An isoleucine stood at the centre of the binding site, on a target strand that met both a strand and a helix of the binder. The target was a short chain dehydrogenase from Gammaproteobacteria, and the starting design was a 63-residue minibinder. Every structure and binding outcome here came from prediction, not measurement.

Target sequence: MQKTVLVTGCSSGIGLESALDLTRQGFRVLAACRKAEDVARMQDLGLTGILLDLDDPQSVERAAAEVIALTDNRLYGLFNNAGYGVYGPLNTISRQQMEQQFSANFFGAHQLTMLLLPAMTPHGEGRIVMTSSVMGLIASPGRGAYAASKYALEAWSDALRMELRHSGIQVSLIEPGPIRTRFTDNVNQTQKR

Starting design: MTIEELAEEIEREYGPDNGMTIKVERDGGSFKVIISAKRPIPEEVIEKLPVELIVQYLADEPN

Initially, the binder's second strand paired with the target backbone from L173 to G177, and the following loop reached target R180. Its second helix covered a largely hydrophobic target surface formed by I14, L22, F79, V129 and that central isoleucine, I174. Each mutant of the binder was made from, and compared with, the best design so far.

## Mutant 1

Changing M to I at position 20, F to Y at position 31 and I to E at position 34 brought a predicted affinity gain, and all were kept. Position 20 stayed off the interface, binder Y31 preserved the backbone bonds to target S172 and L173, and binder E34 still touched target L137 but left E175. These contacts did not explain the gain.

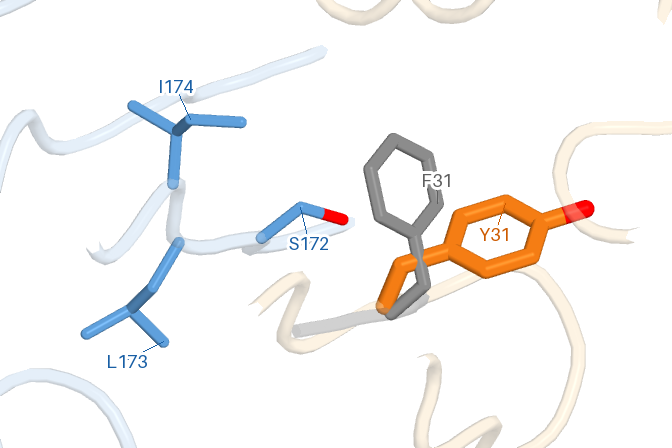
F to Y at position 31, with the old side chain gray, the new one orange, and target S172, L173 and I174 blue. In every panel, a dashed line is a polar contact in that particular model; the discussion ignores those that don't recur across predictions.

## Mutant 2

With E to K at position 47, predicted engagement of the target waned, and the change was dropped. The glutamate, in the second helix, had rested against target G13, whereas lysine found no lasting partner, which may have contributed to the loss.

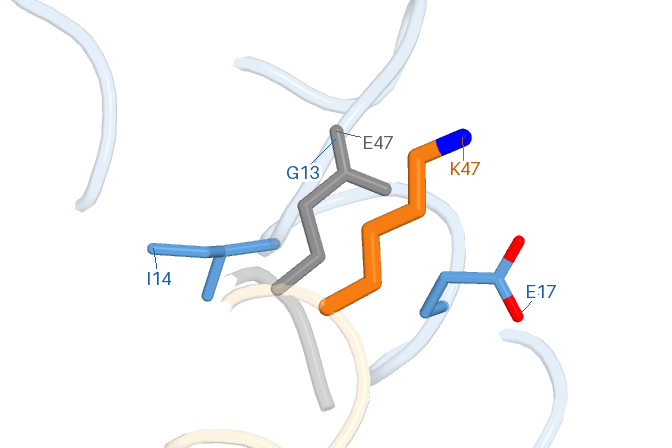
E to K at position 47, beside target G13, I14 and E17.

## Mutant 3

When the binder carried Y to L at position 57, its predicted affinity rose, and the change was retained. Tyrosine had lain against target R127 and V129 and hydrogen-bonded to Q170 and S172. Leucine settled against target V129, S172 and I174, while binder G29 and S30 took up bonds to target Q170. A compact hydrophobic side chain apparently fitted better here.

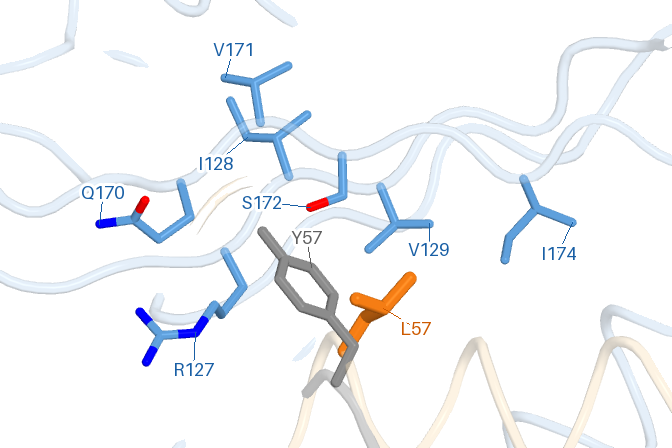
Y to L at position 57, among target R127, V129, Q170, S172 and I174.

## Mutant 4

After L to V at position 49, engagement with the target was predicted to intensify, and valine was carried forward. Neither side chain touched the target steadily. Binder E47 newly reached target I14, so the helix may have resettled, although the cause remained unclear.

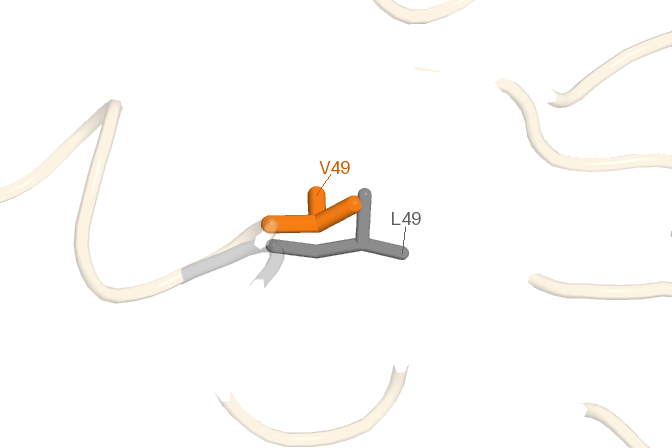
L to V at position 49, with no target residue near enough to draw.

## Mutant 5

With I to E at position 41, E to G at position 47 and L to V at position 53, the modelled interaction suffered greatly, and the mutant was discarded. It could not be placed reliably on the target. Position 41 had touched target I179, position 47 target G13 and I14, and position 53 target I174. Charging a hydrophobic contact or loosening the helix with glycine could each have been responsible.

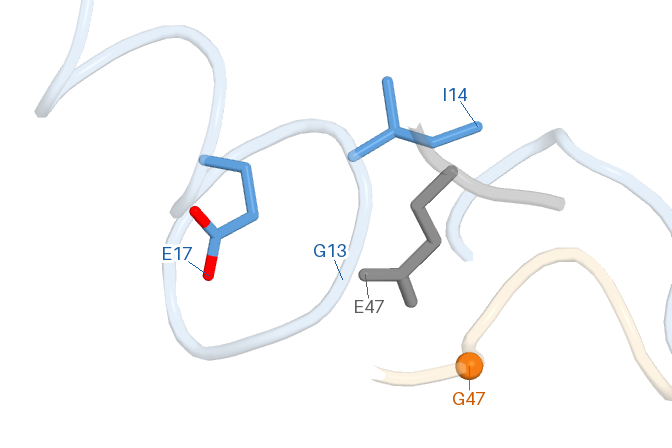
E to G at position 47, with the mutant laid onto the earlier pose near target G13, I14 and E17.

## Mutant 6

S to D at position 30 produced a predicted affinity loss, so serine stayed. Aspartate kept the contact with target R161 and the bond to the V171 backbone, but hydrogen bonds from binder positions 29 and 30 to target Q170 disappeared. No salt bridge formed with the arginine, suggesting that the charge was poorly accommodated.

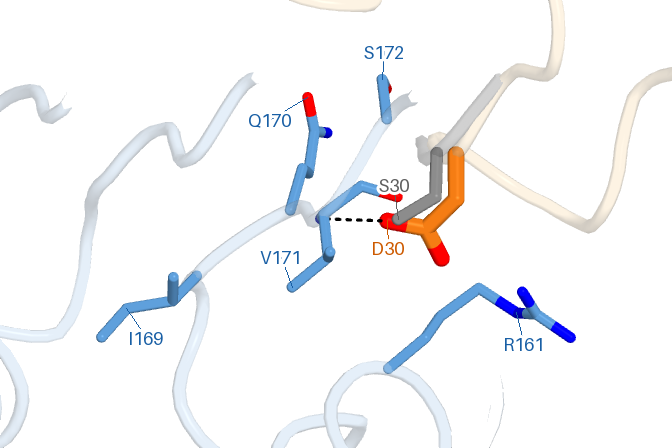
S to D at position 30, beside target R161, Q170 and V171.

## Mutant 7

With T to V at position 21, S to N at position 30 and L to I at position 53, predicted engagement persisted about unchanged, and the mutant was not adopted. Position 21 lay off the interface, and binder I53 still met target I174. Like aspartate, binder N30 lost serine's bonds to target Q170, hinting that charge had mattered more than those bonds, though the accompanying changes could have masked a cost.

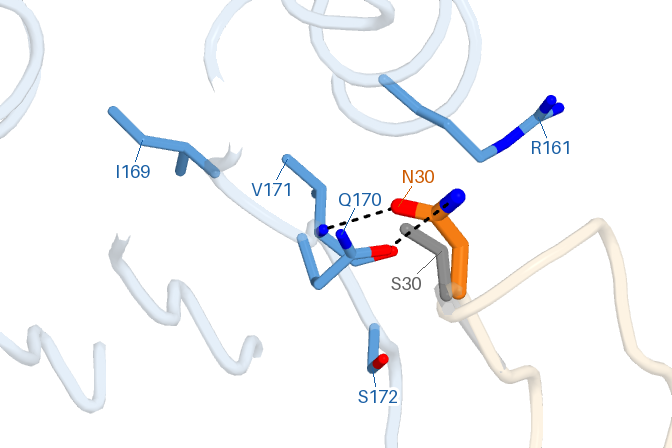
S to N at position 30, beside target R161, Q170 and V171.

## Mutant 8

When the binder carried I to V at position 54, its computed affinity held roughly steady, and isoleucine remained. Valine maintained the contacts with target F79 and I174 and added V129. This hydrophobic patch seemed to accept either branched side chain.

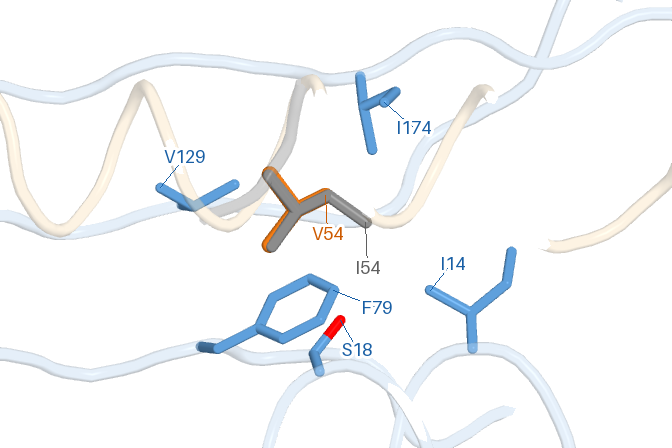
I to V at position 54, facing target F79, V129 and I174.

## Mutant 9

After L to E at position 57, engagement was predicted to fade sharply, and the change was rejected. Glutamate hydrogen-bonded to target S172 but lost leucine's contact with V129, and the binder shifted, its strand finding new partners. The cost of burying a charge probably outweighed the added polar bonding.

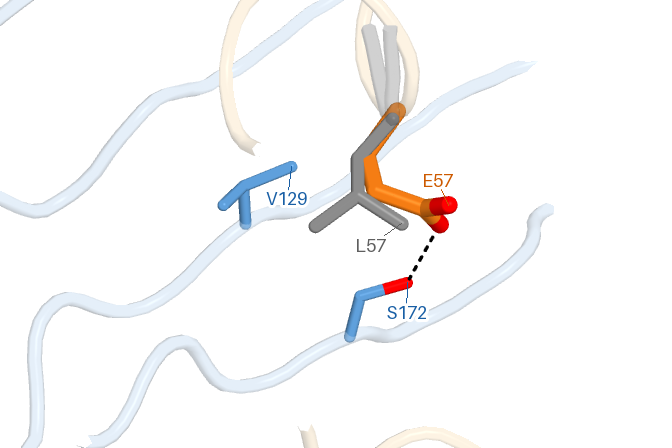
L to E at position 57, beside target V129 and S172.

## Mutant 10

With E to A at position 34, P to A at position 40 and D to E at position 60, the modelled interaction was essentially unaffected, and none was kept. Binder A34 gave up target V134, binder A40 still met target T181, and the backbone of binder E60 bonded to target R127. Either these side chains mattered little or their effects cancelled.

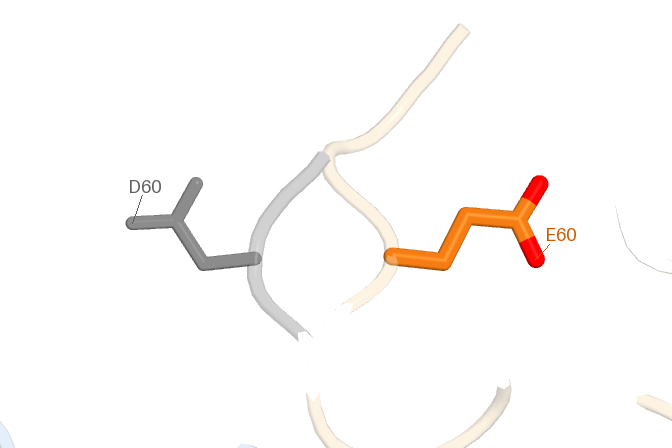
D to E at position 60, with the old binder laid onto the new pose and no target residue near enough to draw.

## Mutant 11

I to W at position 54 caused a large predicted affinity loss and was abandoned. Tryptophan reached target I14, V129 and T131 in addition to F79 and I174, but binder I41 lost its backbone bond to target R180. Since valine had been tolerated, the bulky ring probably overfilled the space beneath the helix.

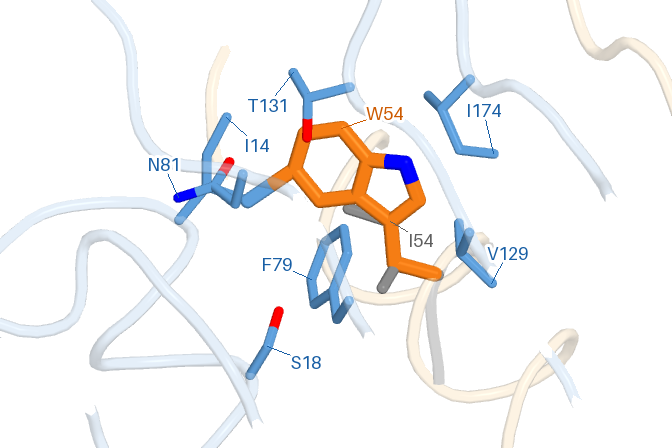
I to W at position 54, among target I14, F79, V129, T131 and I174.

## Mutant 12

With I to L at position 41, V to T at position 55 and L to E at position 57, predicted engagement waned severely, and the mutant was set aside. No dependable binding arrangement emerged. Glutamate at position 57 had already been damaging alone, making it the likeliest cause, although disturbing position 41 against target I179, or position 55 against target L22, may have contributed.

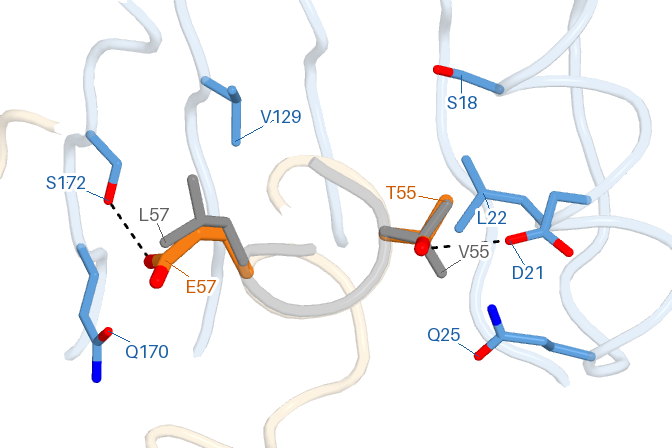
V to T at position 55 and L to E at position 57, near target S18, D21, L22, V129 and S172.

## Mutant 13

When the binder carried D to I at position 27, I to V at position 46, P to F at position 50 and L to I at position 53, its predicted affinity rose, and this became the best design so far. Proline had touched only target I14, whereas phenylalanine also spanned I174, P176 and I179. Binder V46 and I53 stayed against target I179 and I174 respectively, and binder I27 met target R161 without the former salt bridge. Backbone bonds to target P178 and R182 also appeared. Fuller hydrophobic packing was a plausible explanation, but no change was tested alone.

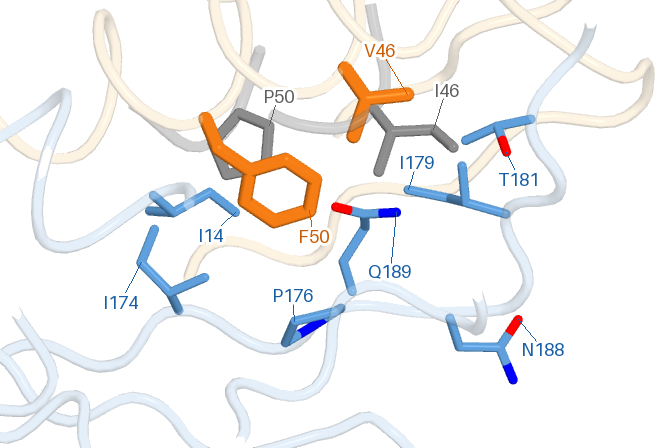
P to F at position 50 and I to V at position 46, near target I14, I174, P176 and I179.

## Mutant 14

After I to M at position 35, E to Y at position 43 and V to N at position 51, engagement was predicted to fade, and none was retained. Binder M35 preserved the strand pairing, while binder Y43 exchanged target T181 for G13, I179 and R180. Binder N51 hydrogen-bonded to target S18 and D21, which valine had simply touched. These additions may not have offset the lost backbone bond between binder A37 and target P178, but the responsible change was unresolved.

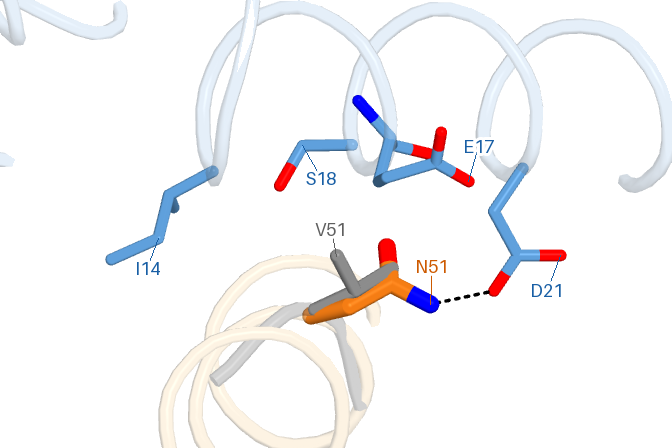
V to N at position 51, beside target I14, E17, S18 and D21.

## Mutant 15

With N to E at position 18, the modelled interaction suffered heavily, so asparagine stayed. This first-helix residue had only grazed target R182, and glutamate made no lasting contact. Nevertheless, the strand pairing slid, with binder G29 bonding to target L173 and binder Y31 to target E175. The local contacts did not explain this shift.

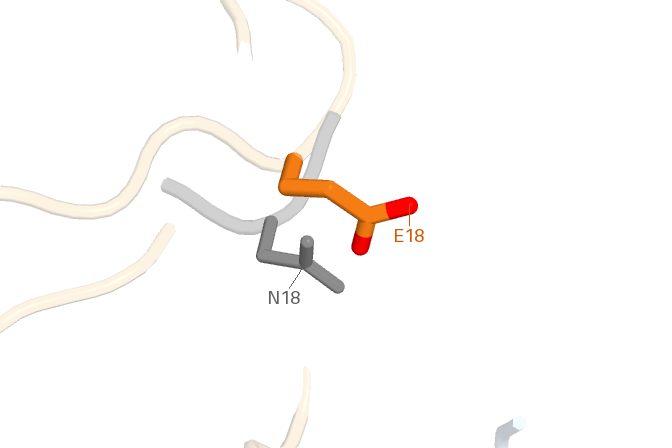
N to E at position 18, with the old binder laid onto the new pose and no target residue near enough to draw.

## Mutant 16

Combining G to P at position 29, E to R at position 34, P to L at position 42 and V to A at position 51 gave approximate parity in predicted affinity, and the mutant was not adopted. Binder R34 formed a salt bridge with target E175, and binder L42 reached target T184. Conversely, binder P29 lost the hydrogen bond to target Q170, and binder A51 no longer touched target D21. Gains and losses may have balanced.

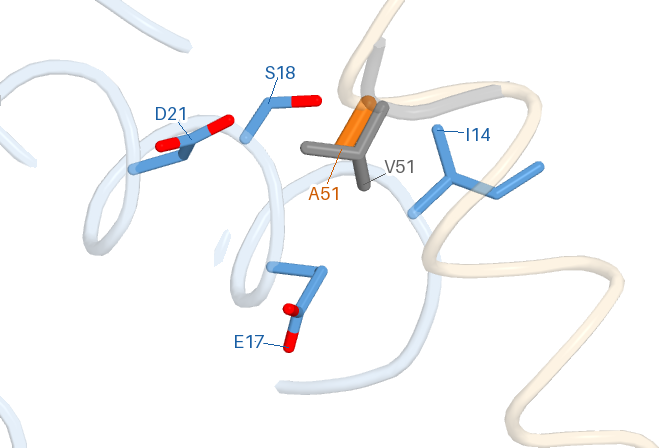
V to A at position 51, beside target I14, E17, S18 and D21.

## What the predictions favored

Mutant 13 was the best design overall, with far better predicted binding than the start. It also carried the changes from mutants 1, 3 and 4.

Final design: MTIEELAEEIEREYGPDNGITIKVERIGGSYKVEISAKRPIPEEVVEKVFVEIIVQLLADEPN

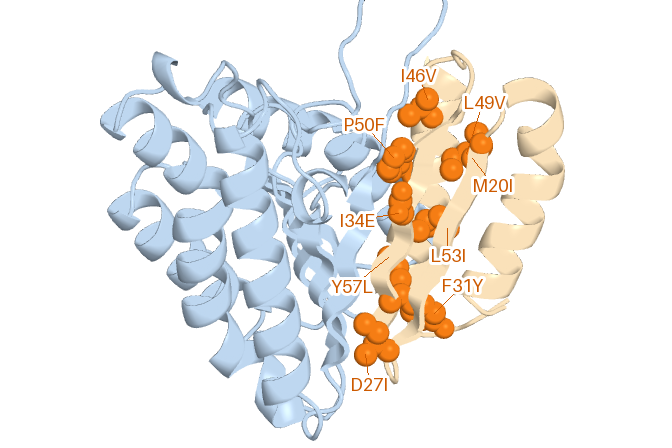
The final complex, with the target pale blue, the binder pale orange and side chains that differ from the start as orange spheres.

The predictions favored a binder whose strand and loop, from positions 31 to 41, followed the target backbone from L173 to R182. Alongside this pairing, a small neutral polar residue suited position 30, and binder K32 formed salt bridges with target E154 and D158, though it was never varied.

On the second helix, they favored hydrophobic side chains sized to the surface around target I174: leucine at position 57, isoleucine or valine at 54 and, less certainly, phenylalanine at 50. Binder V51, I53, V55 and L58 completed that face. They disfavored negative charge at positions 18, 30 and 57, lysine at 47 and tryptophan at 54, and did not reward extra contacts that appeared to bury a charge or crowd the helix.